Engineer: The target is a DUF302 domain-containing protein from Bacillota: MKEDKAMLFVKKSECSVKTCAHFLKEVLKKRKIPIFAVYDHGENAKTVGMEMPETIVIVFGNPSIGTKLMLENAAIALELPLKIAIWEEDQHTYVATNRLLPLAERYGICEVEILQQMEKLVEELVWLTAMQKRSLC

The starting binder is a nanobody: QLQLVESGGGLVQAGGSLRLSCTASGSYDVIGWFRQGPGKEREFVAVIFVPFGTTYYVDSVKGRFTISRDNAKNTLYLQMNSLKSEDTAVYYCAASFFDGEPGEWYWGKGTRVTVSS

The two are predicted to dock like this:
Amino acid sequence: MKEDKAMLFVKKSECSVKTCAHFLKEVLKKRKIPIFAVYDHGENAKTVGMEMPETIVIVFGNPSIGTKLMLENAAIALELPLKIAIWEEDQHTYVATNRLLPLAERYGICEVEILQQMEKLVEELVWLTAMQKRSLC
Amino acid sequence: QLQLVESGGGLVQAGGSLRLSCTASGSYDVIGWFRQGPGKEREFVAVIFVPFGTTYYVDSVKGRFTISRDNAKNTLYLQMNSLKSEDTAVYYCAASFFDGEPGEWYWGKGTRVTVSS
């Protein structure tokens, strides 16, 4: 896999997509971070008679923080809430999120510290999720 | 180059306590403890994520082990209470960075903990 480090934060995991997704949901629940949606793209593909490698997106966040950003520029709503994608590619599992600091320039956000804190949170969650297999071995 | 030096290992009776220390020579994003018991693979024990100080533990040590840091000394601790023979292992301090791979750690040399029955 190749991606621009300026746009994505991606880590490889030894666990399955479903194991990673379950772990991430449990961590979010324990930290009392609301989960707004879970998109199972593999199951959605099956509803239209198609198959694809397992792909799950978990949408989560704190409404009070997102509101502060949208009050600066409503268009940033396109980037919120926070999302982590977990997918299978060539028998490997990947856990990824979009980098958030580039959004400050793109949307003219003055409260850069908010984006920094959000980015550190999602990086921690991606890292912890991706290391899951090592701790279970 | 990041260097990690562990200390505090030793021989202790079951039910006893030990405190491990790890001094780091530089900065990191995540730091923690792993252990390798006789004839076993190295396993995760506990970790601290530096940005928020969030901690995570393997289930077998929850309630018995406490991970903590002293930022002024750049020193990581593992307080191990209610020790069991199953806790016998070489304990490794390990640190990593968010822009690295989750399976890639900088390792200390380890400190031996032996829990006698």

How does it sit?

Analyst: All structures and outcomes here are computed, not measured. Numbering is sequential along each chain, rather than by an antibody scheme.

The binder's Val30, Phe49, Ser96, Phe98, Pro102 and Trp105 surround Trp127 on a target helix. Along that helix, binder Phe52 lies against target Lys120 and Leu121, and binder Phe44 meets target Met131. The binder's Thr54 and Tyr56 hydrogen-bond to target Glu124, while its Phe98 and Gly100 make backbone hydrogen bonds to Lys11 on a target strand.

Engineer: Does changing the binder by Phe52Asn + Phe98His + Gly103Arg strengthen or weaken the modelled complex?

Analyst: It weakens the modelled complex. Both phenylalanines covered target surface, Phe98 against the target's Phe9, Glu123 and Trp127, while Gly103 had no lasting contact. The variant cannot be placed reliably. Polar replacements may suit those surfaces poorly, but no single change can be blamed.

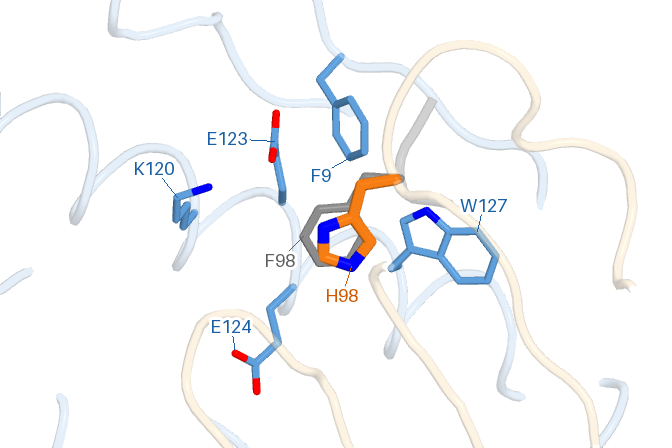
Phe98His is laid onto the earlier pose, old side chain gray and new orange, with target residues including Phe9 and Trp127 in blue. Each close-up shows one of several predicted models, with close polar atoms joined by dashes; the text counts only contacts that most of the models share.

Engineer: What happens to predicted affinity with Phe98Tyr + Gly100Glu + Pro102Glu?

Analyst: Predicted affinity falls, and no dependable pose emerges. All three original residues contacted target Lys11, and Pro102 also met the target's Trp127, Ala130 and Met131. Putting charge against that largely nonpolar patch is one possible cost.

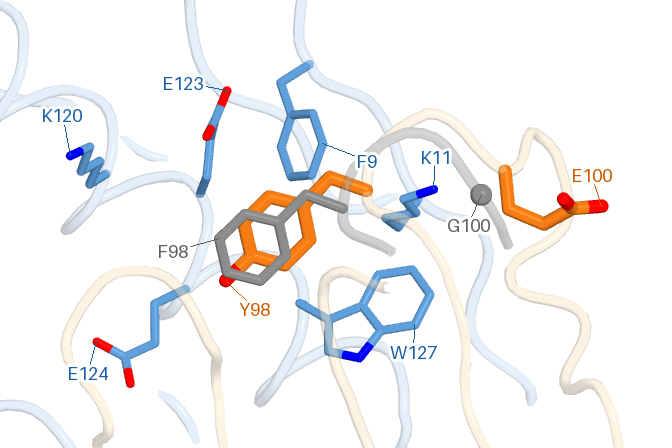
Phe98Tyr + Gly100Glu is shown with target Phe9, Lys11 and Trp127.

Engineer: Suppose Thr54Ser were present. Would this be a poorer binder?

Analyst: Yes, it is predicted to be poorer. Threonine both hydrogen-bonded to target Glu124 and rested against it. Serine keeps the hydroxyl and drops the methyl, but its placement is too uncertain to reveal the cause.

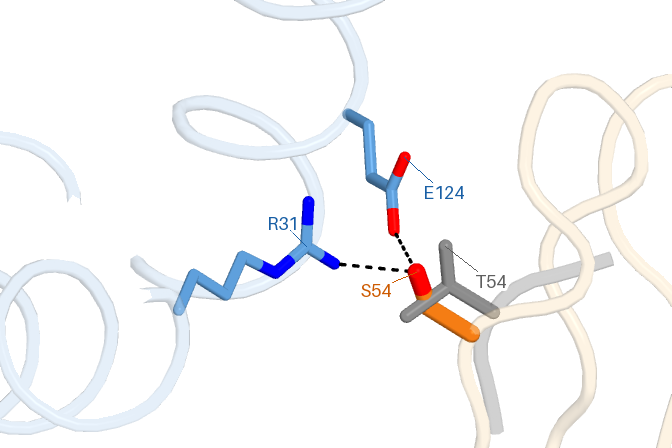
Thr54Ser is shown with target Arg31 and Glu124.

Engineer: Does Pro51Ala + Thr54Ser + Glu104Asp gain or lose affinity compared with the starting design?

Analyst: It gains predicted affinity and becomes the best design so far. Ala51 keeps proline's contact with target Lys120, Ser54 keeps the hydrogen bond to target Glu124, and position 104 has no steady contact either way. These contacts don't explain the gain. Since Thr54Ser alone did worse, one or both accompanying changes presumably matter.

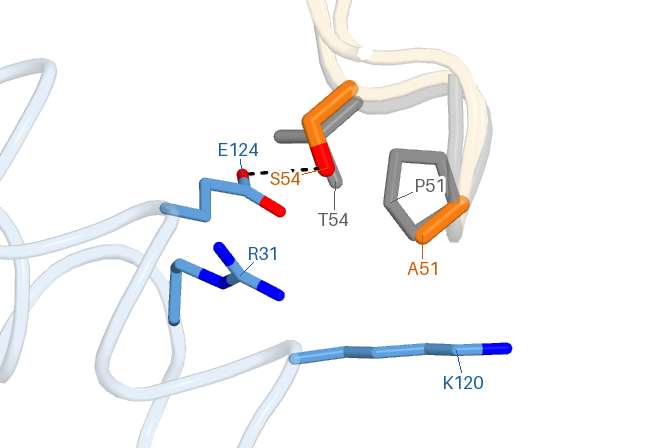
Pro51Ala + Thr54Ser appears with target Arg31, Lys120 and Glu124.

Engineer: Would Phe98Leu likely compromise this new design's hold?

Analyst: Yes, the predicted hold loosens, and the pose becomes uncertain. Leucine is still hydrophobic, so the site by target Phe9 and Trp127 may need the size or flat face of an aromatic ring.

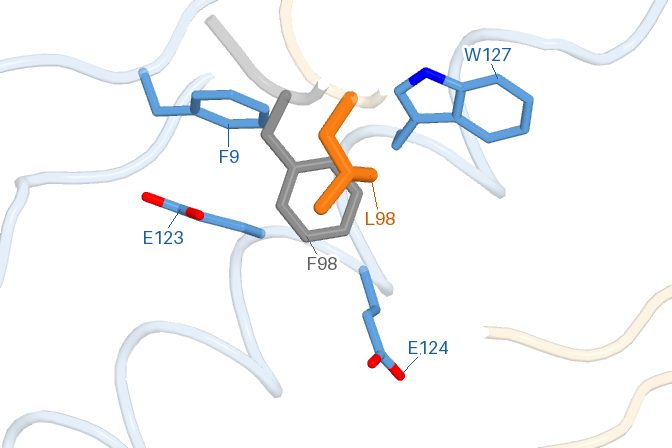
Phe98Leu is shown with target Phe9, Glu123 and Trp127.

Engineer: Is Phe49Thr + Phe52Leu + Asp99Ile worse at binding than the best design so far?

Analyst: Yes, it is predicted to be far worse, with no reliable placement. Phe49 covered the target's Glu124, Trp127 and Leu128, whereas Asp99 only grazed the target. Removing two rings from the helix is a plausible cause, though the changes aren't separated.

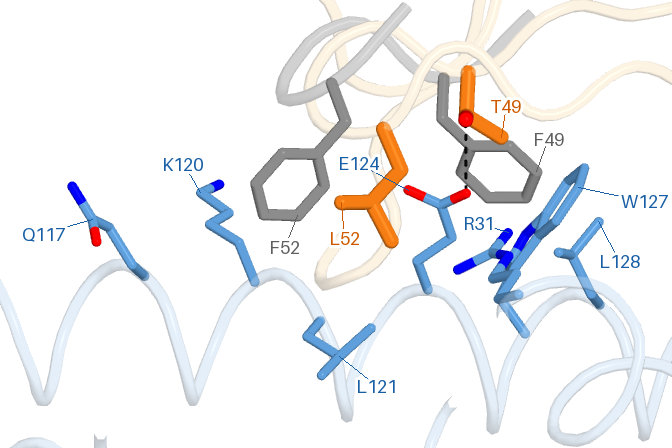
Phe49Thr + Phe52Leu appears with target Leu121, Trp127 and Leu128.

Engineer: Does Tyr56Asp strengthen or weaken the complex?

Analyst: It greatly weakens the predicted complex, leaving the pose unresolved. Tyrosine hydrogen-bonded to target Arg31 and Glu124 and leaned on target Leu128. Aspartate probably cannot span that space, and its charge may repel the glutamate.

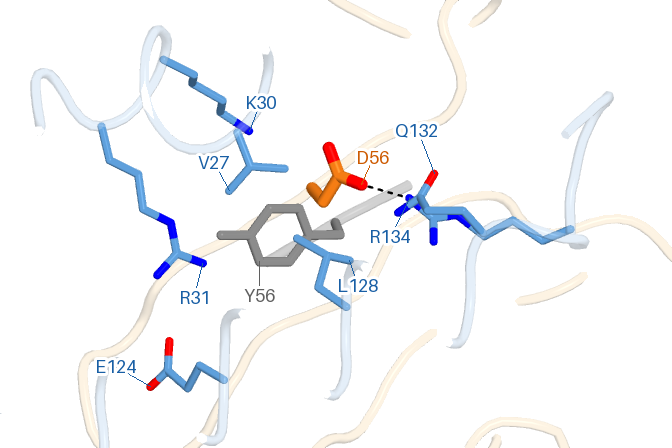
Tyr56Asp is shown with target Arg31, Glu124 and Leu128.

Engineer: How does predicted affinity respond to Phe49His + Phe52Val + Tyr56Trp?

Analyst: Predicted affinity falls sharply, and the new contacts cannot be trusted. Histidine brings polarity where Phe49 met target Trp127, valine offers less surface for target Leu121, and tryptophan lacks tyrosine's hydroxyl. This variant alone cannot say which matters.

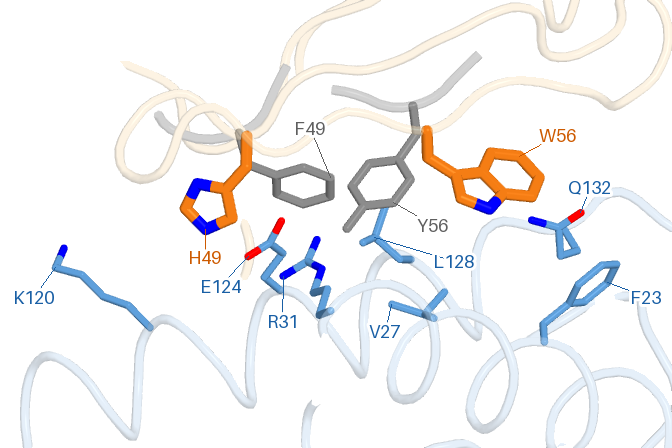
Phe49His + Tyr56Trp appears with target Arg31, Glu124 and Leu128.

Engineer: With Pro102Ile, would the binder become poorer?

Analyst: No, it is predicted to be about as good, and proline stays. Isoleucine keeps the contacts with target Lys11 and Trp127 and adds target Ala130, while binder Ser54 gains a hydrogen bond to target Arg31. The site seems to tolerate another nonpolar side chain, but extra contacts need not bring a gain.

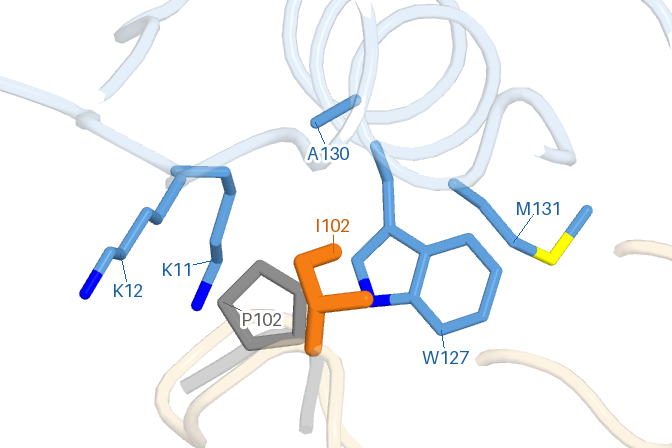
Pro102Ile is shown with target Lys11, Trp127 and Ala130.

Engineer: Does Asp99Ser gain or lose affinity against the best design so far?

Analyst: It gains predicted affinity and is carried forward. Aspartate brushed target Phe9 and Lys11, and serine brushes only the lysine. Elsewhere, binder Tyr56 picks up target Val27. A small neutral residue may help the loop settle, although the local contacts offer no clear explanation.

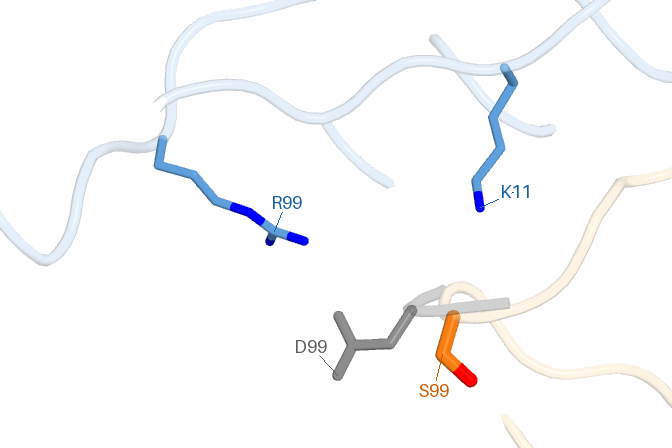
Asp99Ser is shown with target Lys11 and Arg99.

Engineer: Would Ser96Gly likely compromise the hold?

Analyst: Unlikely; the predicted hold tightens, so this change is kept too. Serine pressed against target Trp127, which glycine only skims, and binder Trp105 gains contact with target Met131. Removing the side chain may give its neighbours room to fit better.

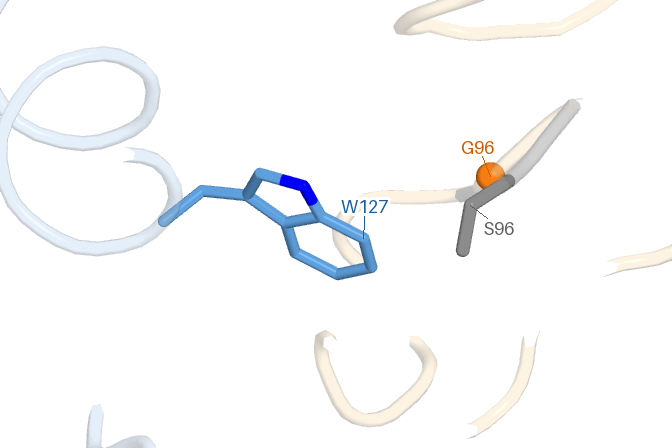
Ser96Gly appears with target Trp127.

Engineer: Is Trp105Val worse at binding than the best design so far?

Analyst: Yes, far worse in the prediction. Valine touches target Met131, as tryptophan did, and target Trp127 too, but the pose shifts. Binder Phe44 loses target Met131 and binder Phe52 loses target Leu121. New contacts, including a salt bridge from binder Asp59 to target Lys30, apparently don't compensate. The large ring may keep the binder seated.

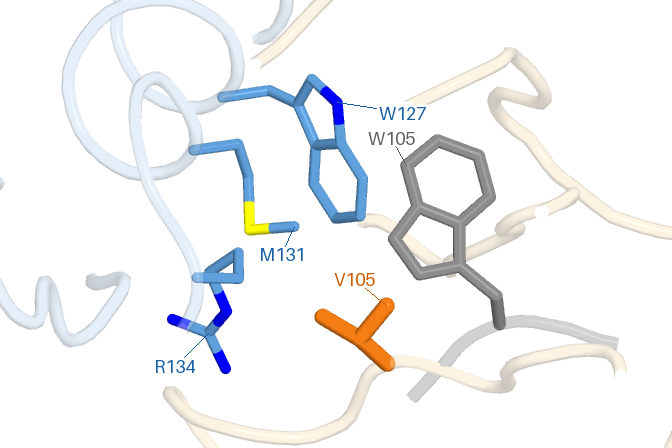
Trp105Val is shown with target Trp127, Met131 and Arg134.

Engineer: Does Phe52Ser + Phe97Gly + Gly100Leu strengthen or weaken the complex?

Analyst: It greatly weakens the modelled complex. Position 52 trades contact with the target's Gln117, Lys120 and Leu121 for a hydrogen bond to target Glu124, while binder Ser54 and Tyr56 lose theirs to that glutamate. Binder Glu101 also loses its bond to the backbone of target Lys12. Contacts at binder positions 97 and 100 persist, which suggests the missing Phe52 ring matters, but those changes could also disturb the loop.

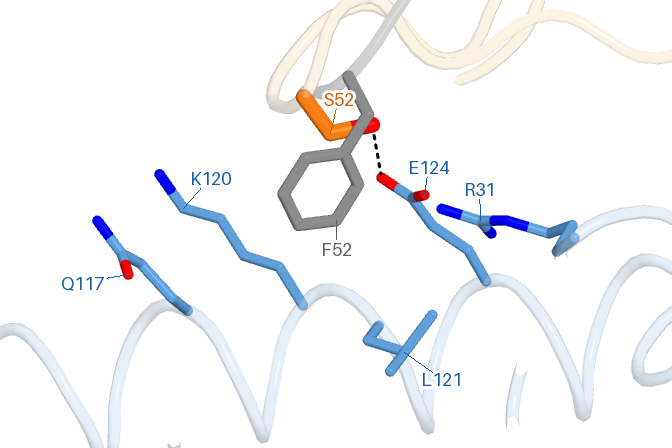
Phe52Ser appears with target Gln117, Lys120, Leu121 and Glu124.

Engineer: What does Tyr56Trp alone do to predicted affinity?

Analyst: Predicted affinity holds steady, and tyrosine stays. Tryptophan gives up the hydrogen bonds to target Arg31 and Glu124, keeps target Leu128, and meets target Phe23 instead of Val27. Aromatic packing may be enough here, so the earlier loss involving Tyr56Trp more likely reflects the changes at Phe49 and Phe52.

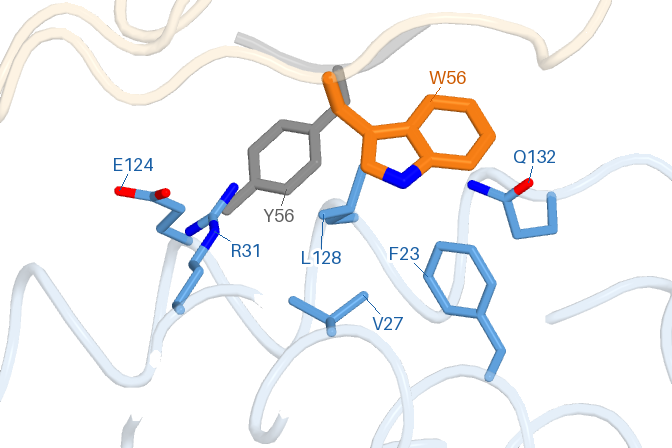
Tyr56Trp is shown with target Phe23, Val27 and Leu128.

Engineer: Suppose Phe52Val + Ser54Asn + Gly100Pro were present. Would the binder be poorer?

Analyst: Yes, it is predicted to be much poorer, without a trustworthy pose. Valine removes the ring beside target Leu121, asparagine alters a hydrogen-bond partner of target Glu124, and proline constrains the backbone that bonded to target Lys11. Any of these could contribute.

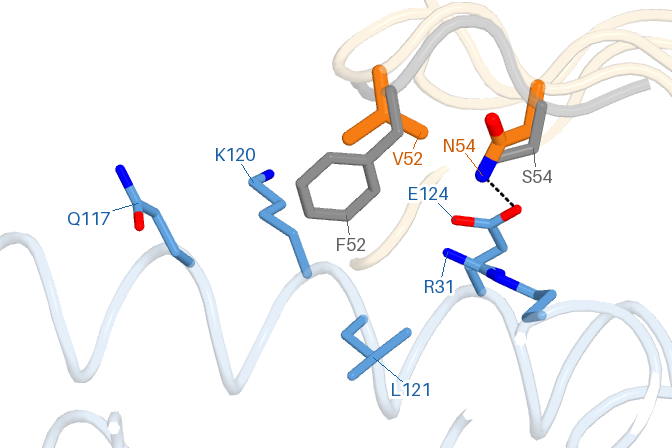
Phe52Val + Ser54Asn appears with target Lys120, Leu121 and Glu124.

Engineer: Does Tyr56Lys gain or lose affinity against the best design so far?

Analyst: It loses a great deal of predicted affinity. Lysine still reaches target Leu128, but loses target Val27 and the hydrogen bonds to target Arg31 and Glu124. With aspartate also disfavored and tryptophan tolerated, this position appears to need a large, uncharged ring.

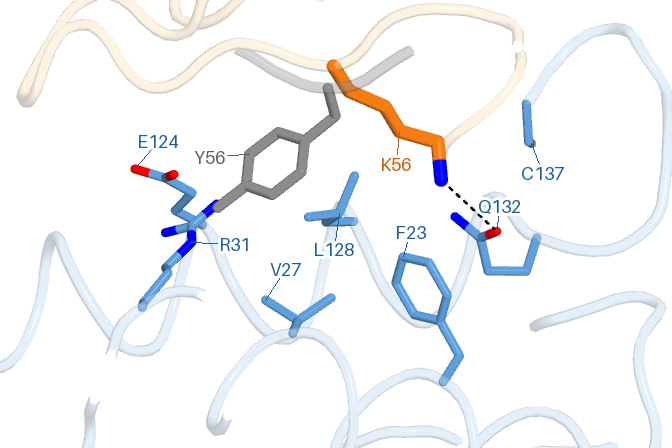
Tyr56Lys is shown with target Val27, Arg31, Glu124 and Leu128.

Engineer: Which design is best overall?

Analyst: The one carrying Pro51Ala + Thr54Ser + Ser96Gly + Asp99Ser + Glu104Asp: QLQLVESGGGLVQAGGSLRLSCTASGSYDVIGWFRQGPGKEREFVAVIFVAFGSTYYVDSVKGRFTISRDNAKNTLYLQMNSLKSEDTAVYYCAAGFFSGEPGDWYWGKGTRVTVSS

It is predicted to bind far better than the start, with moderate confidence in the modelled interface.

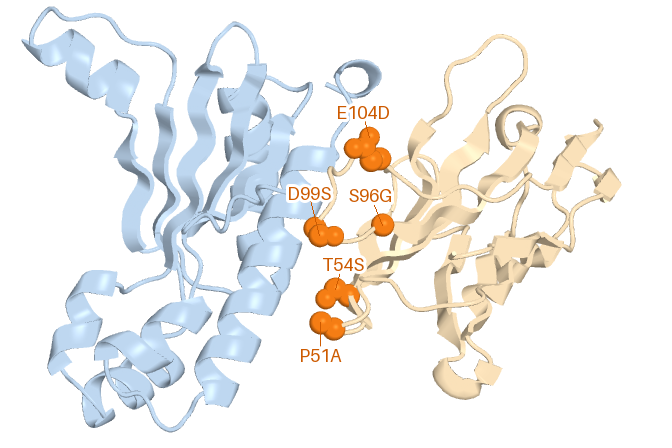
The final complex shows the target in pale blue, the binder in pale orange and the changed side chains as orange spheres.

Engineer: What does this target want from a binder?

Analyst: The predictions favor aromatic cover along the target helix bearing Leu121, Trp127, Leu128 and Met131. Single changes support keeping the binder's Phe98 and Trp105, and tyrosine or tryptophan at 56. Support for its Phe49 and Phe52 comes only from contacts and combined changes. The favored design also keeps a nonpolar residue at 102, hydrogen bonds to target Glu124 and backbone bonds to target Lys11.

Around those anchors, the predictions favor small residues: glycine at binder position 96 and serine at 99. They disfavor either charge at 56, or replacing the anchoring rings with smaller side chains, even hydrophobic ones.